Mutations in a minibinder against a tail protein

The target was the tail protein from Patescibacteria bacterium.

Target sequence: MPSEIRQKDIASANFTMTLASLLNGSARQSTLVSNSSDYPAALIGLKITSGATAPTAGSLYSVYLLRDIGTVVDDGAGASDTAITIENAPLLGTIVVTATINKAFYGVFDTWSLGPLGPTFGIAVKNSSGQALNATEANHVKEYIFYVPEIQ

Starting binder sequence: ESFREKALEKAREILKEFGIESIFLRFYRLSEEEDPEEYVLNSVKSLRWDDDGNSTIELDTKFTFEKVGDKKYRLISKVKQDKTYEKKN

The predicted pose of the binder on its target:
Amino acid sequence: MPSEIRQKDIASANFTMTLASLLNGSARQSTLVSNSSDYPAALIGLKITSGATAPTAGSLYSVYLLRDIGTVVDDGAGASDTAITIENAPLLGTIVVTATINKAFYGVFDTWSLGPLGPTFGIAVKNSSGQALNATEANHVKEYIFYVPEIQ
Amino acid sequence: ESFREKALEKAREILKEFGIESIFLRFYRLSEEEDPEEYVLNSVKSLRWDDDGNSTIELDTKFTFEKVGDKKYRLISKVKQDKTYEKKN
Repeated sequence: MPSEIRQKDIASANFTMTLASLLNGSARQSTLVSNSSDYPAALIGLKITSGATAPTAGSLYSVYLLRDIGTVVDDGAGASDTAITIENAPLLGTIVVTATINKAFYGVFDTWSLGPLGPTFGIAVKNSSGQALNATEANHVKEYIFYVPEIQ
Repeated sequence: ESFREKALEKAREILKEFGIESIFLRFYRLSEEEDPEEYVLNSVKSLRWDDDGNSTIELDTKFTFEKVGDKKYRLISKVKQDKTYEKKN
């Protein structure tokens, strides 16, 4: 039988995560999110805004997935909205930064290729742009939406 | 206008700009054709953009379907691709 791939509407939610003034060379993690319905994947939506001093052109904002899948945990297991050192967390993707102050950069990243989310997940952002992120939290967006593939 | 709706509009612009037949952002199917004889779907690993007209899309897998009935399709190929399209202003 032929298959159709359809979206299933699942409401989006915001990560609890403070990115305002995140320093160059620093990483910040979200509070971890419970995946009580056992969704296999999520789309991660980010808006990251540069600060009042121009970042280095061609530099990166990097996005990582944090998971707790039992006895093996990623860097941020059990932690909340806080500073983090990335050692083991897998990379979701990067945003290439331009040398422009107060500029918004947007991205949507799919967790599917990194495997199941497990019972608890979150994200981390590392700022490698040479300058602090925008100081106004409202100029950053950190959201997710769970999804399942549905074939009908 | 929600972030999700902005992302979909940007994806549609990229489809048109780069001649990509259709894409699937895990919870949305974007296609200009309603019921084609052959249907191509490109799954998306990431979509990135800014307010200065720069954008990047990373495609993961190309699926090709053939029509077997009214709005009914059969998968005939699945090819891993590692293609990135980038528009700079």

Every structure and binding outcome described here was predicted by computation, and none was measured.

Step 1. N54D changed Asn54 in the binder's second strand, a residue that only grazed target Lys103. The variant ranked far worse than the starting design, which remained the baseline, and it could not be placed reliably on the target. So slight a contact did not explain the loss, though the added charge may have repelled binder Asp50 and Asp52.

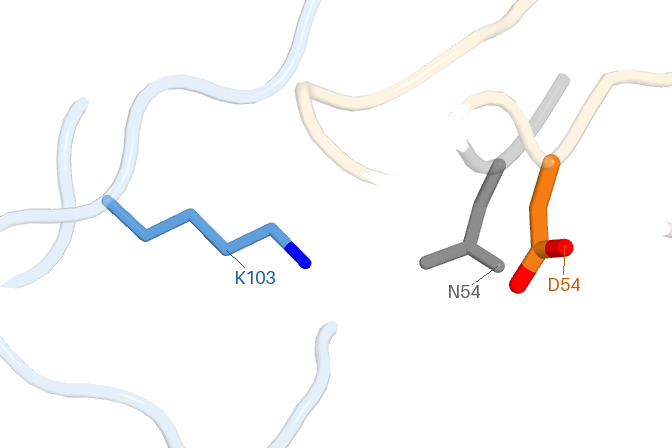
N54D beside target Lys103, with the old side chain in gray, the new one in orange and the target in blue. Each close-up shows one of several predicted models, with close polar atoms joined by dashes; only those that persist from model to model count as bonds in the text.

Step 2. F3S and V68F came together. Binder Phe3, in the first helix, lay against target Gly45, Leu46, Tyr106, Val108 and Glu143, while Val68, in the second strand, touched target Pro2. The pair was expected to hurt binding and was dropped. No dependable pose emerged. Serine probably left the broad patch under the ring uncovered, although the bulkier residue at 68 may have contributed.

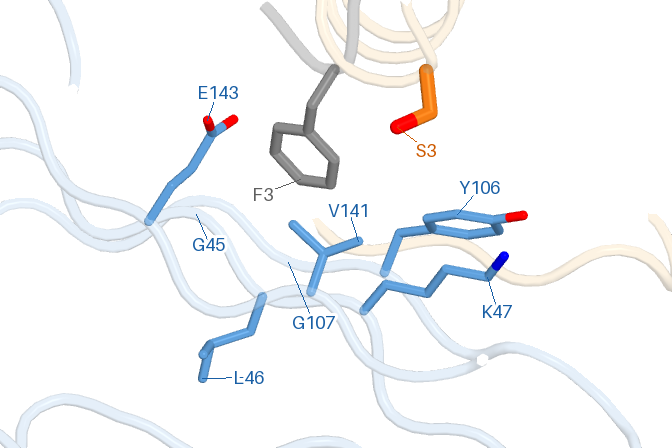
F3S superimposed on the baseline pose, near target Gly45, Leu46, Tyr106 and Glu143.

Step 3. F3D replaced the same ring, and F27Y added a hydroxyl to a binder loop residue that touched target Gln7 and Leu43. This variant ranked far worse, and its placement was uncertain. A carboxylate would plausibly suit the largely nonpolar patch poorly, especially beside target Glu143, but neither mutation was tested alone.

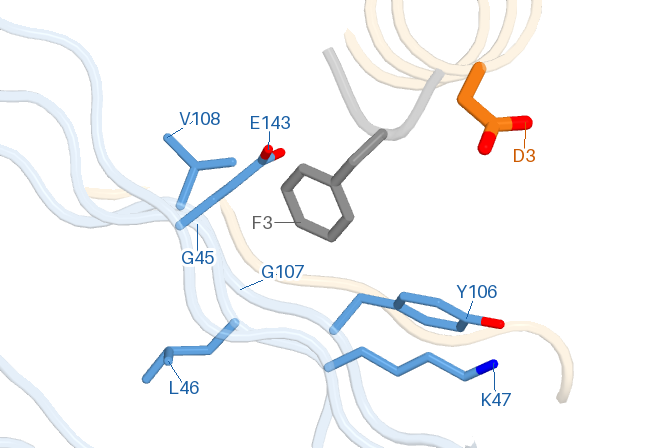
F3D superimposed on the baseline pose, near target Gly45, Tyr106, Val108 and Glu143.

Step 4. F3K and R4Y altered neighbors in the first helix, Phe3 on its patch and Arg4, which hydrogen-bonded to target Gln7. Together they were predicted to destabilize the complex and were not kept. In a shifted pose, binder Lys3 touched only target Glu143. Binder Tyr4 covered target Leu43, Ile44, Gly45 and Ile145 and hydrogen-bonded to the backbone of Gly45 and Glu143. These gains apparently did not make up for the missing phenylalanine.

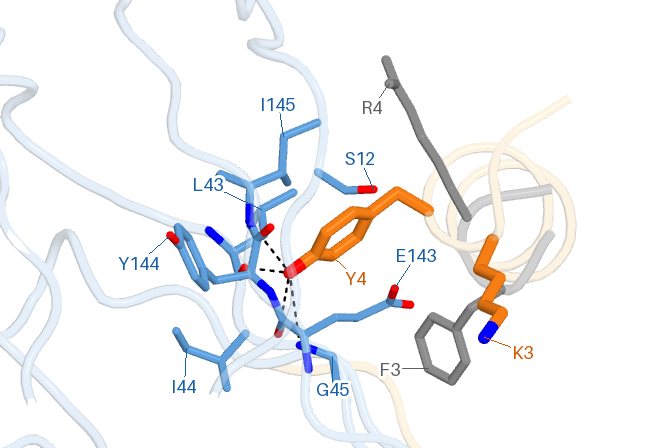
R4Y and F3K with target Leu43, Ile44, Gly45, Glu143 and Ile145.

Step 5. F65Y added a hydroxyl to binder Phe65, a second-strand residue in marginal contact with target Ile5. The variant ranked far below the baseline and had no trustworthy pose. The interface offered little explanation. The ring may have supported the binder's own core, where a hydroxyl would be costly to bury.

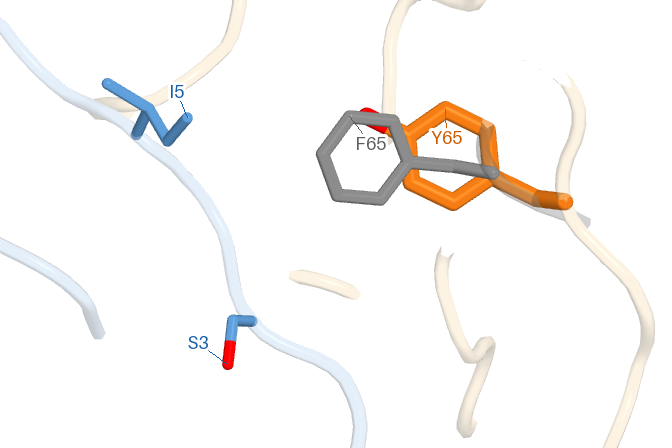
F65Y overlaid on the baseline pose, with target Ser3 and Ile5.

Step 6. K71W changed a binder loop residue that brushed target Glu4, and Y73N changed a third-strand residue whose backbone paired with that of target Ser3. The combination was expected to hurt binding greatly, and no clear binding arrangement was found. Backbone hydrogen bonds need no particular side chain, so a disturbance of the local fold was one possible cause.

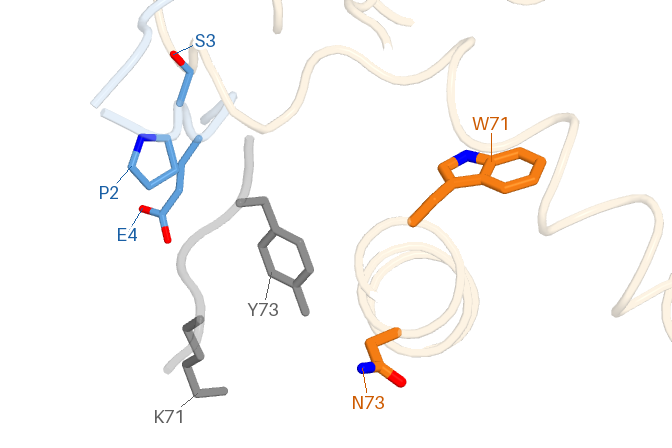
K71W and Y73N overlaid on the baseline pose, with target Pro2, Ser3 and Glu4.

Step 7. D51G removed the side chain of binder Asp51, a loop residue that rested against target Tyr106 and hydrogen-bonded to it. The result ranked worse and was set aside. Gly51 kept neither interaction and only skimmed target Ala104. The lost contact, perhaps with the extra flexibility of glycine, was the likely cost.

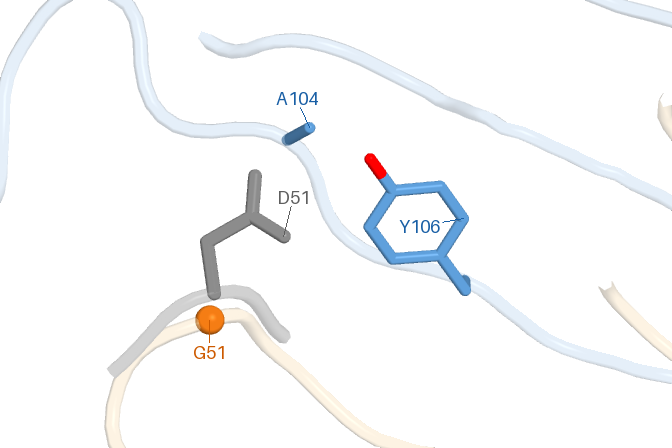
D51G with target Ala104 and Tyr106.

Step 8. F65E put a charge where the binder had lightly touched target Ile5, and K72A shortened a third-strand lysine lying against target Pro2. A large destabilization of the complex was predicted, so the starting design remained the baseline. The new contacts could not be read with confidence. As in step 5, the result fitted a need for a nonpolar residue at 65, though K72A could have shared the blame.

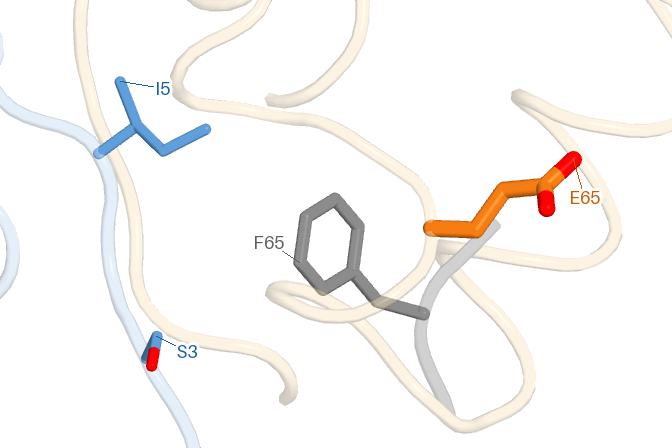
F65E superimposed on the baseline pose, with target Ser3 and Ile5.

Step 9. R4V exchanged the first-helix arginine that hydrogen-bonded to target Gln7 for a small hydrophobic residue. It ranked better and became the baseline. Val4 settled against target Glu143 and Ile145, and its backbone hydrogen-bonded to Glu143. Binder Leu8, Leu30 and Trp49 gained contacts with target Leu43, Ile5 and Gly107, respectively, while binder Phe3 lost target Val108. A nonpolar side chain probably matched the surface around Ile145 better than a long, charged one.

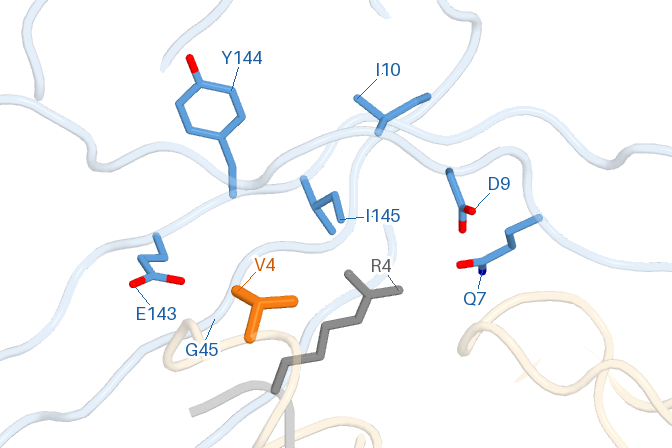
R4V with target Gln7, Gly45, Glu143 and Ile145.

Step 10. V4M and A7I enlarged two first-helix residues, Val4 on target Glu143 and Ile145, and Ala7, which scarcely reached target Val108. The ranking hardly moved, and neither was kept. The pose shifted, with Met4 against target Ser12, Leu43, Gly45 and Ile145, and Ile7 against target Gly45 and Val108. The backbone hydrogen bonds from binder positions 3 and 4 to target Glu143 disappeared, which may have offset the wider packing.

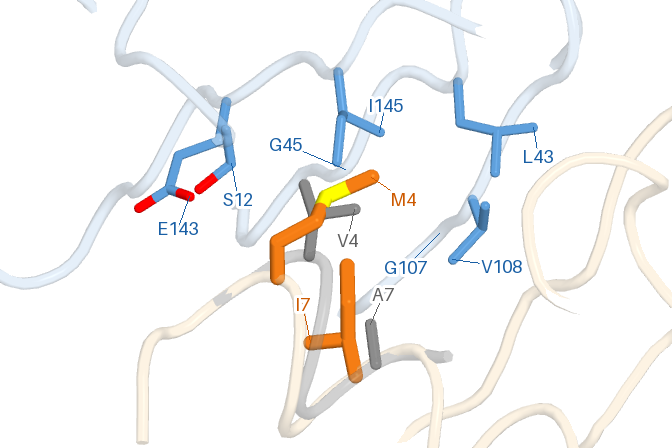
V4M and A7I with target Ser12, Leu43, Gly45, Val108, Glu143 and Ile145.

Step 11. R48S shortened Arg48 in the binder's first strand, which lay across target Ile95 and Phe109 and hydrogen-bonded to the backbone of Thr94. The mutation was predicted to stabilize the complex and joined R4V in the baseline. Ser48 retained only the Ile95 contact. As the pose shifted, binder Asp50 reached target Phe105 and binder Thr56 reached target Val96, although binder Lys45 lost its backbone pairing with target Asp110. Removing a bulky, charged side chain may have let the strand sit more comfortably.

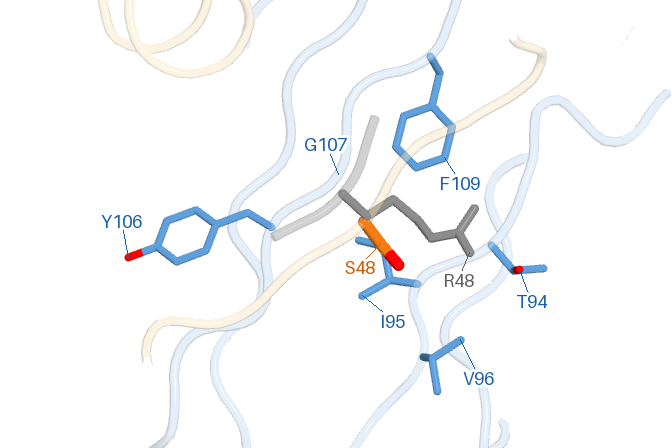
R48S with target Thr94, Ile95, Val96 and Phe109.

Step 12. L8P replaced a first-helix leucine that touched target Leu43, and L47K replaced a first-strand leucine whose backbone paired with target Val108. The variant ranked far worse and was discarded. Its position on the target was unresolved. Proline lacks the amide hydrogen that a helix relies on, and lysine brought charge to a nonpolar position, so either could have disrupted the binder.

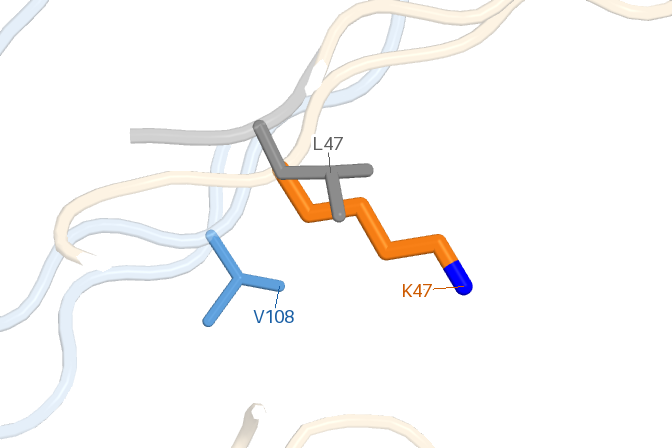
L47K beside target Val108.

Step 13. L47V altered the same strand position opposite target Val108, and F63Y changed a second-strand residue with no consistent target contact. The pair was expected to help binding, and both entered the baseline. Val47 kept the backbone pairing, and Tyr63 still made no lasting contact. Binder Lys45 regained its backbone bond to target Asp110, and binder Asp60 met target Ser113. Binder Asp51 lost its hydrogen bond to target Tyr106, suggesting that this bond was dispensable, and binder Thr56 left target Val96. Valine's preference for strands was a plausible reason for the gain, but its effect could not be separated from that of F63Y.

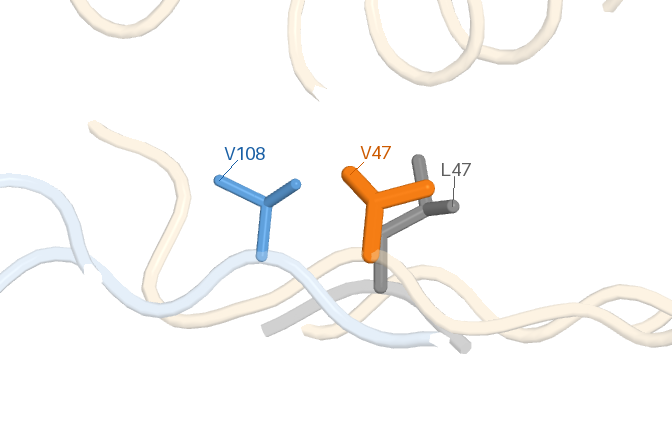
L47V beside target Val108.

Step 14. N54I replaced the second-strand asparagine that grazed target Thr98 and Lys103, and Y73E replaced the third-strand tyrosine, by then in faint contact with target Met1. This pair ranked worse and was dropped. Ile54 only brushed Thr98, Glu73 had no regular partner on the target, and binder Tyr39 lost Met1. Together with step 1, this hinted that Asn54 helped shape the adjoining turn, though Y73E may also have mattered.

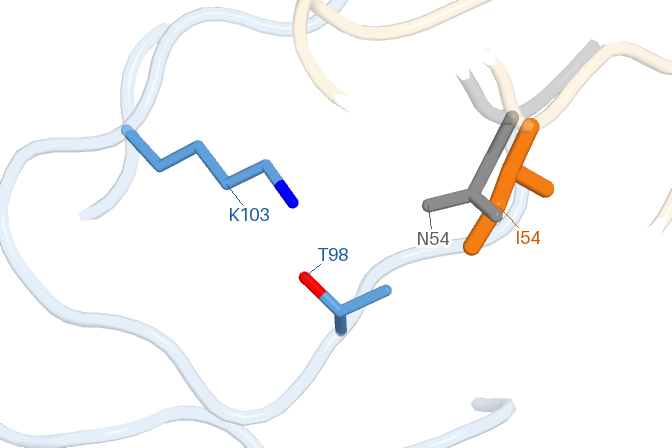
N54I with target Thr98 and Lys103.

Step 15. Y73F removed just the hydroxyl from the binder tyrosine at the edge of target Met1. Predicted binding was essentially unchanged, and the baseline kept Tyr73. Phe73 made fuller contact with Met1, but packing against a probably mobile chain end may have been worth little.

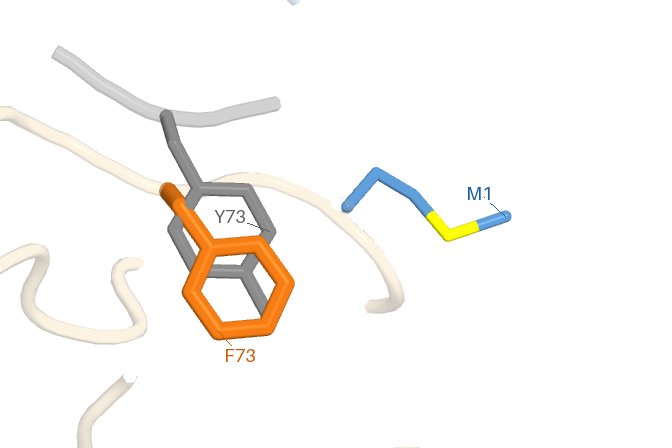
Y73F beside target Met1.

Step 16. I23L changed a binder loop residue with no persistent target contact, and S48N enlarged the first-strand serine resting on target Ile95. The variant ranked about level with the baseline and was not adopted. Leu23 likewise found no steady partner, while Asn48 kept Ile95 and hydrogen-bonded to the backbone of target Thr94 and Val96. Binder Leu25 gained target Leu43, and binder Tyr39 lost target Met1. The new hydrogen bonds may merely have replaced bonds to water.

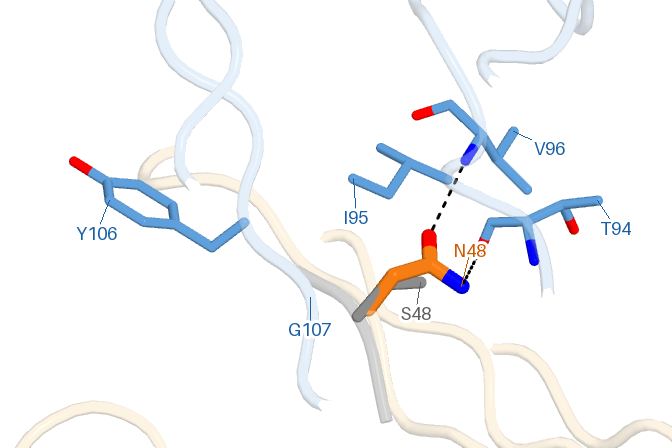
S48N with target Thr94, Ile95 and Val96.

The best design overall was the baseline from step 13, carrying R4V, L47V, R48S and F63Y. It ranked far better than the start, and its interface was predicted with confidence.

Final binder sequence: ESFVEKALEKAREILKEFGIESIFLRFYRLSEEEDPEEYVLNSVKSVSWDDDGNSTIELDTKYTFEKVGDKKYRLISKVKQDKTYEKKN

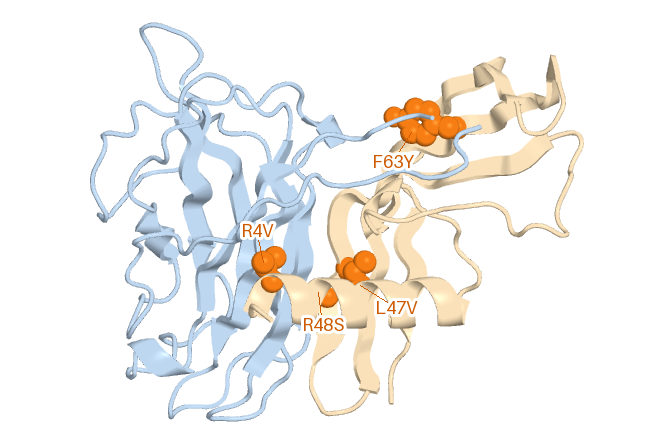
The whole final complex, with the target in pale blue, the binder in pale orange and the side chains that differ from the start as orange spheres.

Against this target, the predictions favored a helix with a nonpolar face laid across the target's strands. Binder Phe3 covered target Gly45, Leu46, Lys47, Tyr106, Val141 and Glu143, and binder Val4 touched target Gly45, Glu143 and Ile145. Both hydrogen-bonded to Glu143 through their backbones. Binder Leu8 and Ala11 extended this face to target Leu43 and Val108. The preferred pattern was an aromatic ring at position 3 and a hydrophobic residue at 4, with no net gain from enlarging positions 4 and 7 together.

The predictions also favored a strand paired with the target's sheet, in which binder Lys45, Val47 and Trp49 made backbone hydrogen bonds to target Asp110, Val108 and Tyr106. The better-ranked designs had a nonpolar residue at 47 and a small, uncharged polar one at 48. Just beyond, the acidic binder residues Asp50 and Asp52 formed salt bridges with target Lys103.

The rankings argued against glycine at binder position 51, aspartate at 54 and tyrosine at 65, each tested alone. Less certainly, because they came in pairs, they argued against polar or charged residues at 3, proline at 8, lysine at 47, isoleucine at 54, glutamate at 65 and loss of the ring at 73. The predictions thus favored keeping Asn54 and Phe65, even though both made only slight contact with the target in the starting design.